A methionine on a helix of the target, an EthD domain-containing protein from Sphingomonas, offers its flexible, nonpolar side chain to a nanobody (VHH). Every change in binding below is a prediction, as is every structure, and none is a measurement.

Target sequence: MIVSVLYPNHDGAKFDASYYKAKHAELAKEIWQPERVELIEGQAPGGGAAPFALIAHFHFASPESMGQAMANPRIGELQADVPNFTDITPTIMVGRAL

Starting nanobody: QVQLQESGGGLVQPGGSLRLSCAASGRLTDDDAASWFRQAPGKEREFVAVAFLGGRLTFYADSVQGRFTVSRDDAKNTVYLQMNSLKPEDTAVYYCAIQSLDWTYPSGPYWGQGTQVTVSA

Folding the sequences together gives this model.
Amino acid sequence: MIVSVLYPNHDGAKFDASYYKAKHAELAKEIWQPERVELIEGQAPGGGAAPFALIAHFHFASPESMGQAMANPRIGELQADVPNFTDITPTIMVGRAL
Amino acid sequence: QVQLQESGGGLVQPGGSLRLSCAASGRLTDDDAASWFRQAPGKEREFVAVAFLGGRLTFYADSVQGRFTVSRDDAKNTVYLQMNSLKPEDTAVYYCAIQSLDWTYPSGPYWGQGTQVTVSA
């Protein structure tokens, strides 16, 4: 079970990947208790702006652990931290590996 | 501010069924996570079930999987928990919670006052 947090890029977008890795992702690990986290900083192959500034994949060991994470009342702390690293509104997707 | 009111708790025999309702004072949208938690005496509050995407995506605690069903009726702004094959271990106060997953306009979590469920012979 995977929760994906996507930060769609746009002209003039600000994204602090160092803060994300050092602070925000650590807060998310504390709150969501994922089994594994993948952080992907976007790069365009032609050297232009990537379509996403960052993609984070949070892997959960079970449907219960993912349901508990996404229902966690402390999600408000994650939402409140977003302005500390970006002006991008994230998009959240829930999925499974095929 | 969203206010939540649970109802439908009570005393039931093992193997029985109950349906809990959670009436919300505000509009429920596909961006809301609607969940049920429970707390037995002397225990921490624990996750029971969650409905995302207006009820099209649901997850359950292992202890209730196959016995409980979370659903919602957005026209009535109400979340439901159908509890079948009840066991004494299901005895707890059940809480409804609503939390926005819309990160543009975050809100919540909002909690109800809880409804007591007692499973006893």
């Amino acid at each position: 079970m995977i929760v994906s947090v996507l930060y769609p890029n746009h002209d003039g977008a600000k994204f602090d990947a160092s803060y994300y890795k050092a602070k925000h992702a650590e807060l998310a690990k504390e709150i969501w208790q994922p089994e594994r986290v993948e952080l992907i900083e976007g790069q365009a192959p032609g050297g232009g702006a990537a379509p996403f500034a960052l993609i984070a994949h949070f892997h959960f060991a079970s449907p219960e652990s993912m349901g508990q994470a996404m229902a966690n009342p402390r999600i408000g702390e994650l939402q409140a931290d977003v302005p500390n690293f970006t002006d991008i509104t994230p998009t959240i997707m829930v999925g499974r590996a095929l | 501010q969203v206010q939540l009111q649970e109802s439908g708790g009570g005393l039931v025999q093992p193997g029985g069924s109950l349906r809990l309702s959670c009436a919300a004072s505000g509009r429920l949208t596909d961006d809301d996570a609607a969940s049920w938690f429970r707390q037995a005496p002397g225990k921490e509050r624990e996750f029971v079930a969650v409905a995302f995407l207006g009820g099209r995506l649901t997850f359950y605690a292992d202890s209730v999987q196959g016995r409980f069903t979370v659903s919602r009726d957005d026209a009535k702004n109400t979340v439901y928990l159908q509890m079948n094959s009840l066991k004494p271990e299901d005895t707890a106060v059940y809480y409804c919670a609503i939390q926005s997953l819309d990160w543009t306009y975050p809100s919540g979590p909002y909690w109800g006052q809880g409804t007591q469920v007692t499973v006893s012979a």

Numbering is sequential along each chain, not by an antibody scheme. The methionine is target M70, initially met by binder F52 in CDR2 and L101 in CDR3. The site extends along helical residues from P63 to V82 and takes in strand residues M1, I92 and V94. Each candidate mutates the running best, at first the starting nanobody, and is compared with it.

The first candidate carries D102L, Y105A and P109V in CDR3. D102 and Y105 have no steady partner, while P109 rests on target P73. Predicted binding is about the same, and the starting design stays. L102 reaches target T91, A105 grazes Q79 and V109 moves to A71. Other packing is lost, including binder L57 on target V94, so gains and losses may cancel.

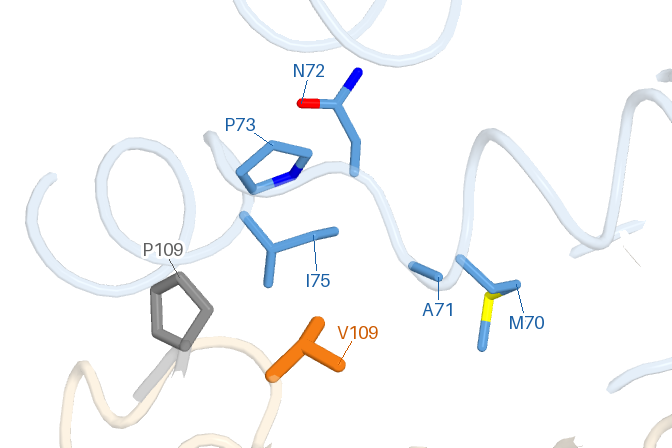
P109V beside target M70, A71, N72, P73 and I75, with the old side chain gray, the new one orange and the target blue. Each close-up shows one of several predicted models, with close polar atoms joined by dashes; the text counts only contacts that most of the models share.

Next come F52I, Q99Y and D102Y. F52 lies against target M70, Q99 in CDR3 meets I75, and D102 has no lasting contact. The set is expected to help and becomes the running best. I52 touches both target M70 and V94, Y102 covers I92, and Y99 hydrogen-bonds to the backbone of M70, A71 and N72. Better coverage of the nonpolar strand residues is a plausible cause, though this candidate isolates no mutation.

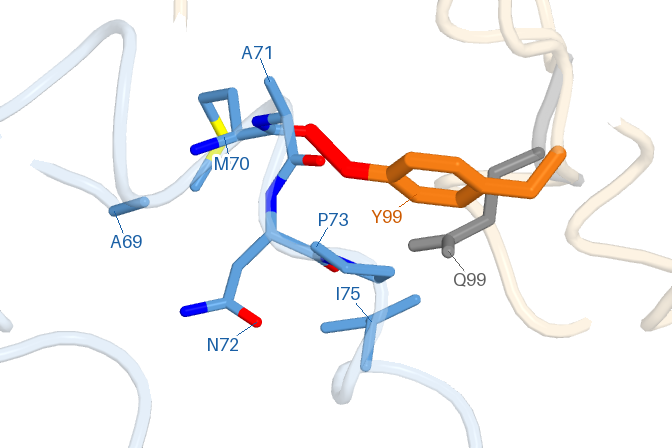
Q99Y beside target A69 to P73 and I75.

S35W, F59Y and W103S span the three CDRs. S35 grazes target A71, F59 covers M1, P63, M66 and G67, and W103 sits among L78, Q79, P90 and I92. The combination is predicted to destabilize the complex greatly. No reliable pose emerges, so crowding at binder position 35 and loss of the large ring at 103 are only possible explanations.

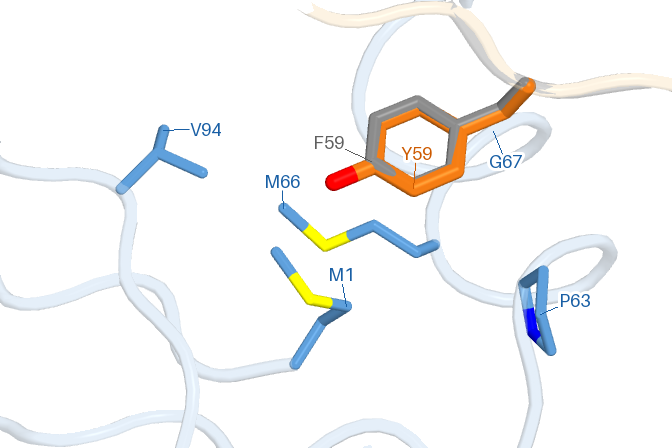
F59Y laid onto the earlier pose, with target M1, P63, M66, G67 and V94.

Another candidate combines S35I, S100T and P109K. S35 lies just at target A71, the backbone of S100 hydrogen-bonds to Q79, and P109 contacts P73. These mutations are expected to hurt badly. The nanobody cannot be placed with confidence; branched side chains may fit poorly where the serines sit, or lysine may suit the target's proline poorly.

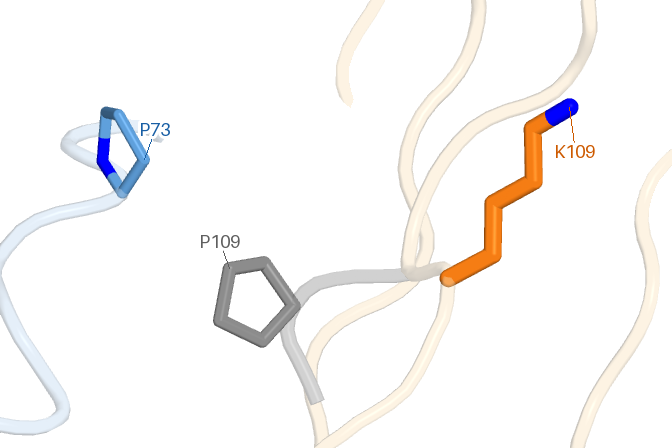
P109K laid onto the earlier pose, next to target P73.

L57T alone changes a CDR2 leucine that leans on target V94. The complex is predicted to be much less stable. T57 has no steady contact, binder L101 leaves target M70, and binder Y99 loses its hydrogen bond to N72. Threonine is probably too short and polar to cover the valine.

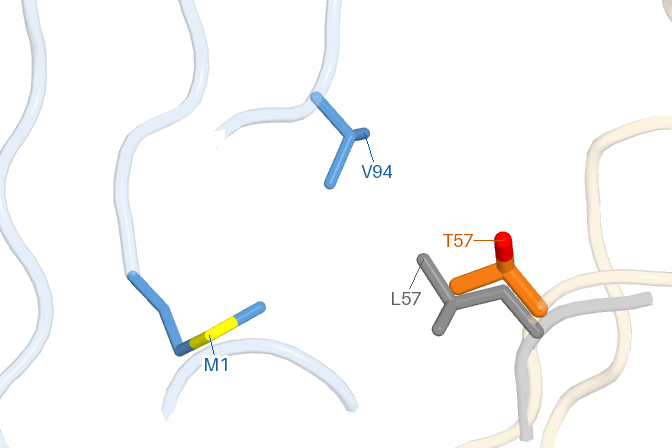
L57T with target M1 and V94.

I52F, Y99S and P106V follow. I52 touches target M70 and V94, Y99 bonds to the backbone from M70 to N72, and P106 in CDR3 skims Q79. Together they are expected to hurt severely. The pose shifts: F52 adds target M66 and V106 meets Q79, but S99 hardly reaches M70, and binder S100 loses its bond to Q79. Serine may be too short to reach the target backbone, though the other mutations could contribute.

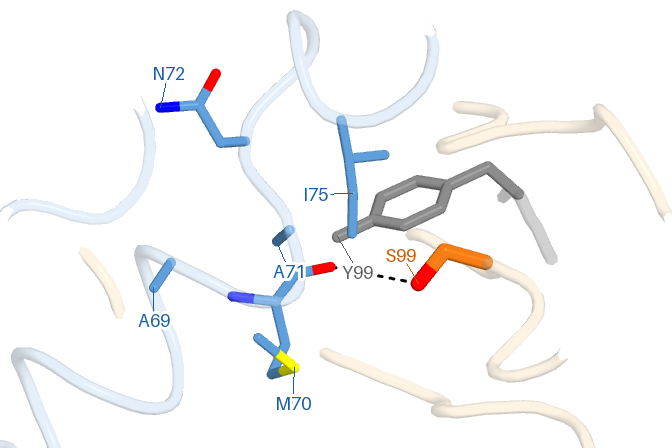
Y99S with target A69, M70, A71, N72 and I75.

F59L, Y102G and P109Y alter the ring lying on target M1, P63, M66 and G67, the tyrosine on I92 and the proline on P73. A large destabilization is predicted. There is no trustworthy pose to inspect, but leucine may cover the broad patch less well, and glycine may loosen CDR3.

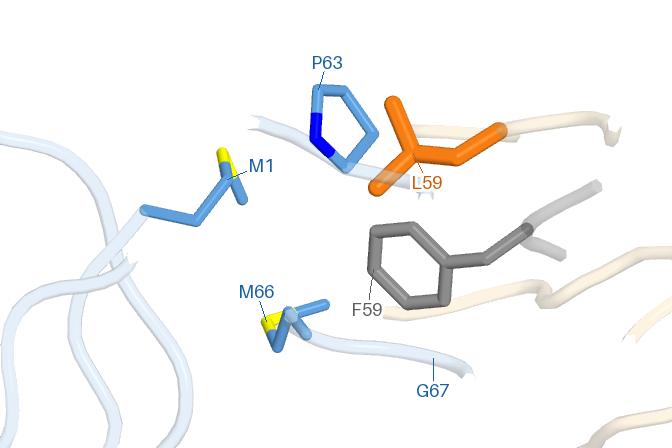
F59L with target M1, P63, M66 and G67.

L57K replaces the leucine on target V94 with lysine. This is expected to hurt greatly, and the placement of the nanobody becomes uncertain. Taken with L57T, it suggests that the position needs nonpolar bulk, which neither a short polar side chain nor a long charged one replaces.

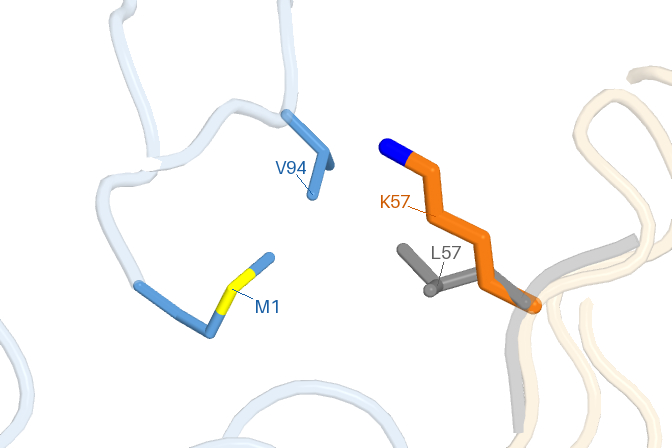
L57K laid onto the earlier pose, with target M1 and V94.

Y99W, S100N and Y102V all fall in CDR3, where Y99 bonds to the target backbone around A71, S100 bonds to Q79 and Y102 covers I92. The candidate is predicted to destabilize the complex strongly. W99 lies against target M70 and I75 without the hydrogen bonds, N100 has no steady partner, and V102 only brushes T89 and P90. The lost polar contacts probably account for part of the decline.

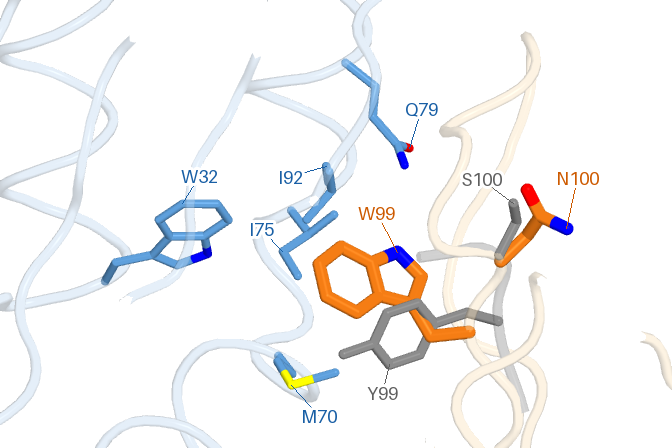
Y99W and S100N, with the old binder laid onto the new pose, near target W32, M70, I75, Q79 and I92.

S35I, S100H and P109F change the residues that graze target A71, bond to Q79 and rest on P73, respectively. They are expected to hurt. I35 presses on target A71, H100 keeps the backbone bond, and F109 spreads over A71 to P73. However, binder V50 and I52 lose their packing on target A71 and M70, and Y99 loses its bond to A71. The added bulk seems to displace existing contacts.

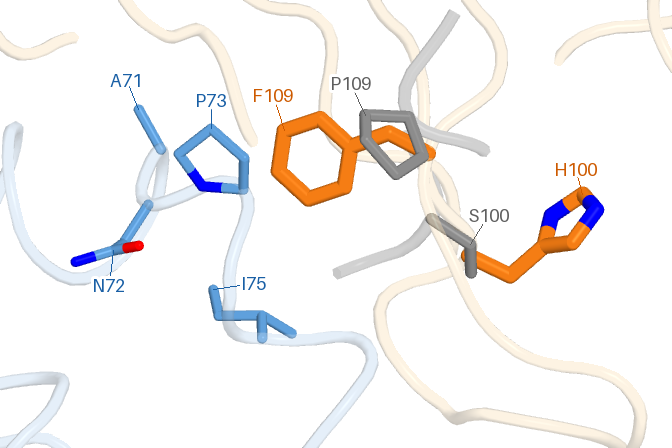
P109F and S100H with target A71, N72, P73 and I75.

P106E replaces a proline that only skims target Q79. The prediction is a less stable complex. E106 finds no steady partner, and binder I52 and L101 both come off target M70, although Y99 now touches it. The proline may matter mainly by holding CDR3 in shape.

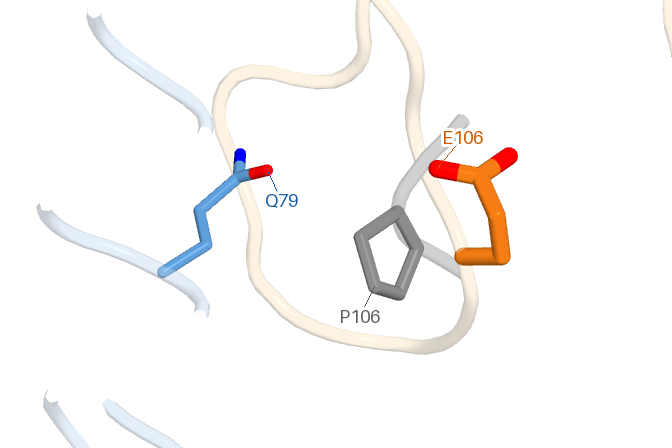
P106E beside target Q79.

S35L enlarges the CDR1 serine at the edge of target A71. On its own, it is expected to hurt badly, and no dependable pose results. Every candidate with a larger residue here fares worse, which suggests little room for bulk, either against the target or within the nanobody.

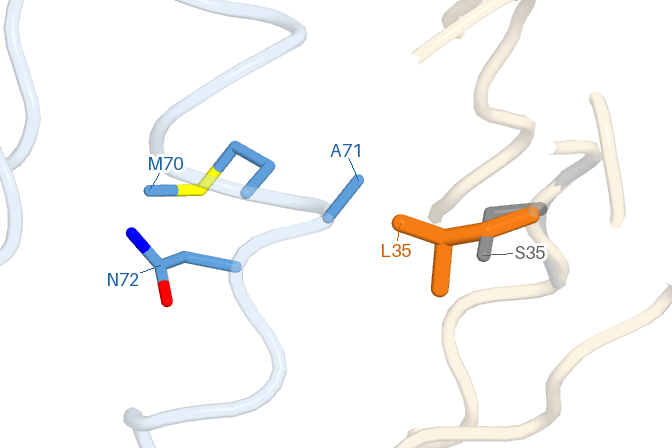
S35L laid onto the earlier pose, with target M70, A71 and N72.

F59T, S100D and W103Y come together. F59 covers the target patch around M66, S100 bonds to Q79, and W103 contacts L78, Q79, P90 and I92. The set is predicted to destabilize the complex severely. Its contacts cannot be assigned reliably; shrinking two aromatic residues may remove too much nonpolar surface, and the new charge could add to the cost.

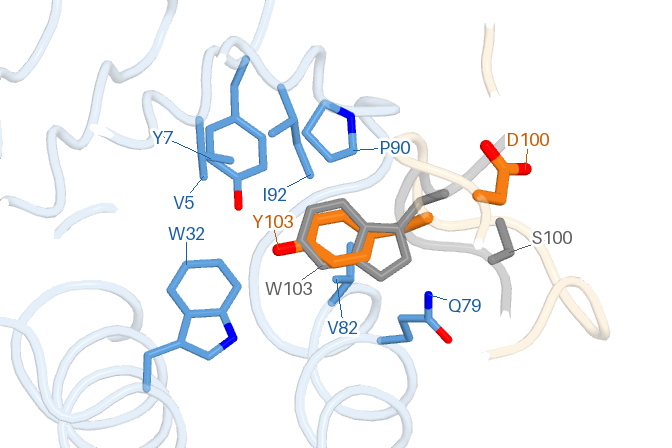
W103Y and S100D with target V5, Y7, W32, Q79, V82, P90 and I92.

Y99Q restores the starting glutamine in place of a tyrosine that bonds to the backbone of target M70, A71 and N72 and lies against A71, N72 and I75. It is expected to help and is carried into the running best. Q99 keeps the bonds to A71 and N72, and the backbone of binder Y102 gains one to target Q79. Glutamine apparently supplies the polar reach with less bulk, which suggests that Q99Y was not the source of the earlier gain.

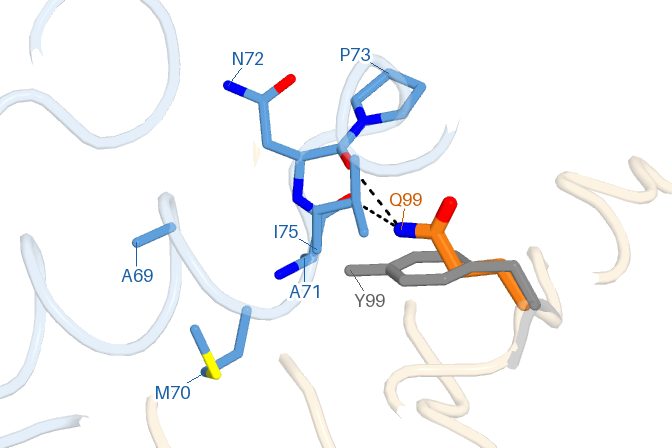
Y99Q beside target A69 to P73 and I75.

T104S removes a methyl group from a CDR3 residue that brushes target T89. Predicted stability is essentially unchanged, and T104 stays. S104 makes the same faint contact, so the methyl probably contributes little.

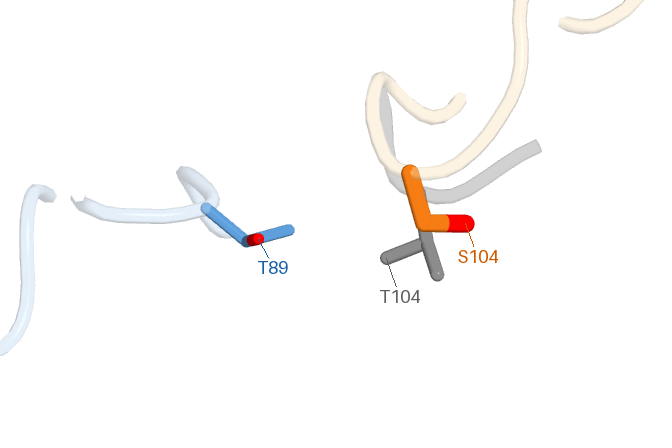
T104S beside target T89.

Y102L replaces the tyrosine that covers target I92 and bonds through its own backbone to Q79. It is expected neither to help nor to hurt, and Y102 is kept. L102 retains the bond but loses the packing, suggesting that the ring's contact with I92 is dispensable.

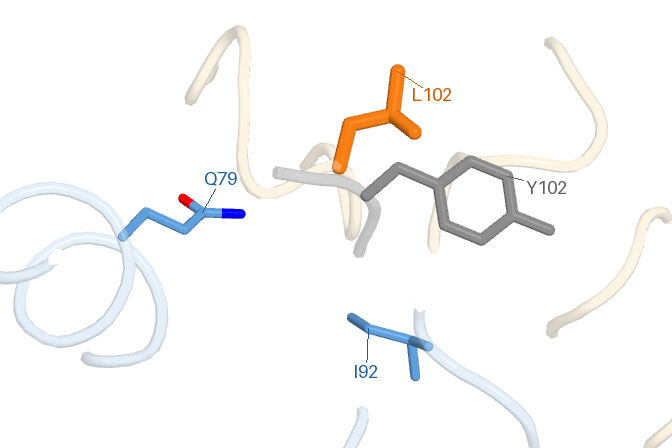
Y102L with target Q79 and I92.

The overall best is the candidate produced by Y99Q, which differs from the start only by F52I and D102Y. It is predicted to bind far better than the starting nanobody, with a confidently modelled interface. Neither mutation is tested alone, so their shares of the gain are unresolved.

Final sequence: QVQLQESGGGLVQPGGSLRLSCAASGRLTDDDAASWFRQAPGKEREFVAVAILGGRLTFYADSVQGRFTVSRDDAKNTVYLQMNSLKPEDTAVYYCAIQSLYWTYPSGPYWGQGTQVTVSA

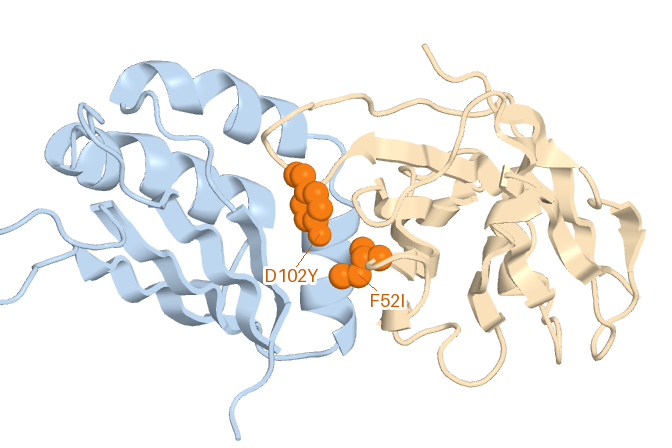
The whole final complex, with the target pale blue, the binder pale orange and the side chains changed by F52I and D102Y as orange spheres.

Against this target, the predictions favor nonpolar cover for M70 and V94, supplied by binder I52, L101 and L57. The case for leucine at 57 is the most direct, since threonine and lysine are each expected to hurt greatly. They also favor keeping the aromatic F59 on the target patch around M66 and W103 against target L78, Q79 and P90, though that evidence comes from combined mutations. Binder F37, F47 and V50 surround target A71, while binder P109 and W111 meet target P73.

For polar contacts, the predictions favor a slender side chain at binder position 99 that reaches the backbone of target A71 and N72, with glutamine preferred to tyrosine. They also favor a CDR3 that presents its own backbone at 100 and 102 to target Q79, with proline retained at 106. Binder position 102 accepts tyrosine or leucine, and 104 accepts threonine or serine. The changes to avoid, by these predictions, are bulk at 35, polarity or charge at 57, glutamate at 106, and new contacts that come at the expense of the existing fit around target M70 and A71.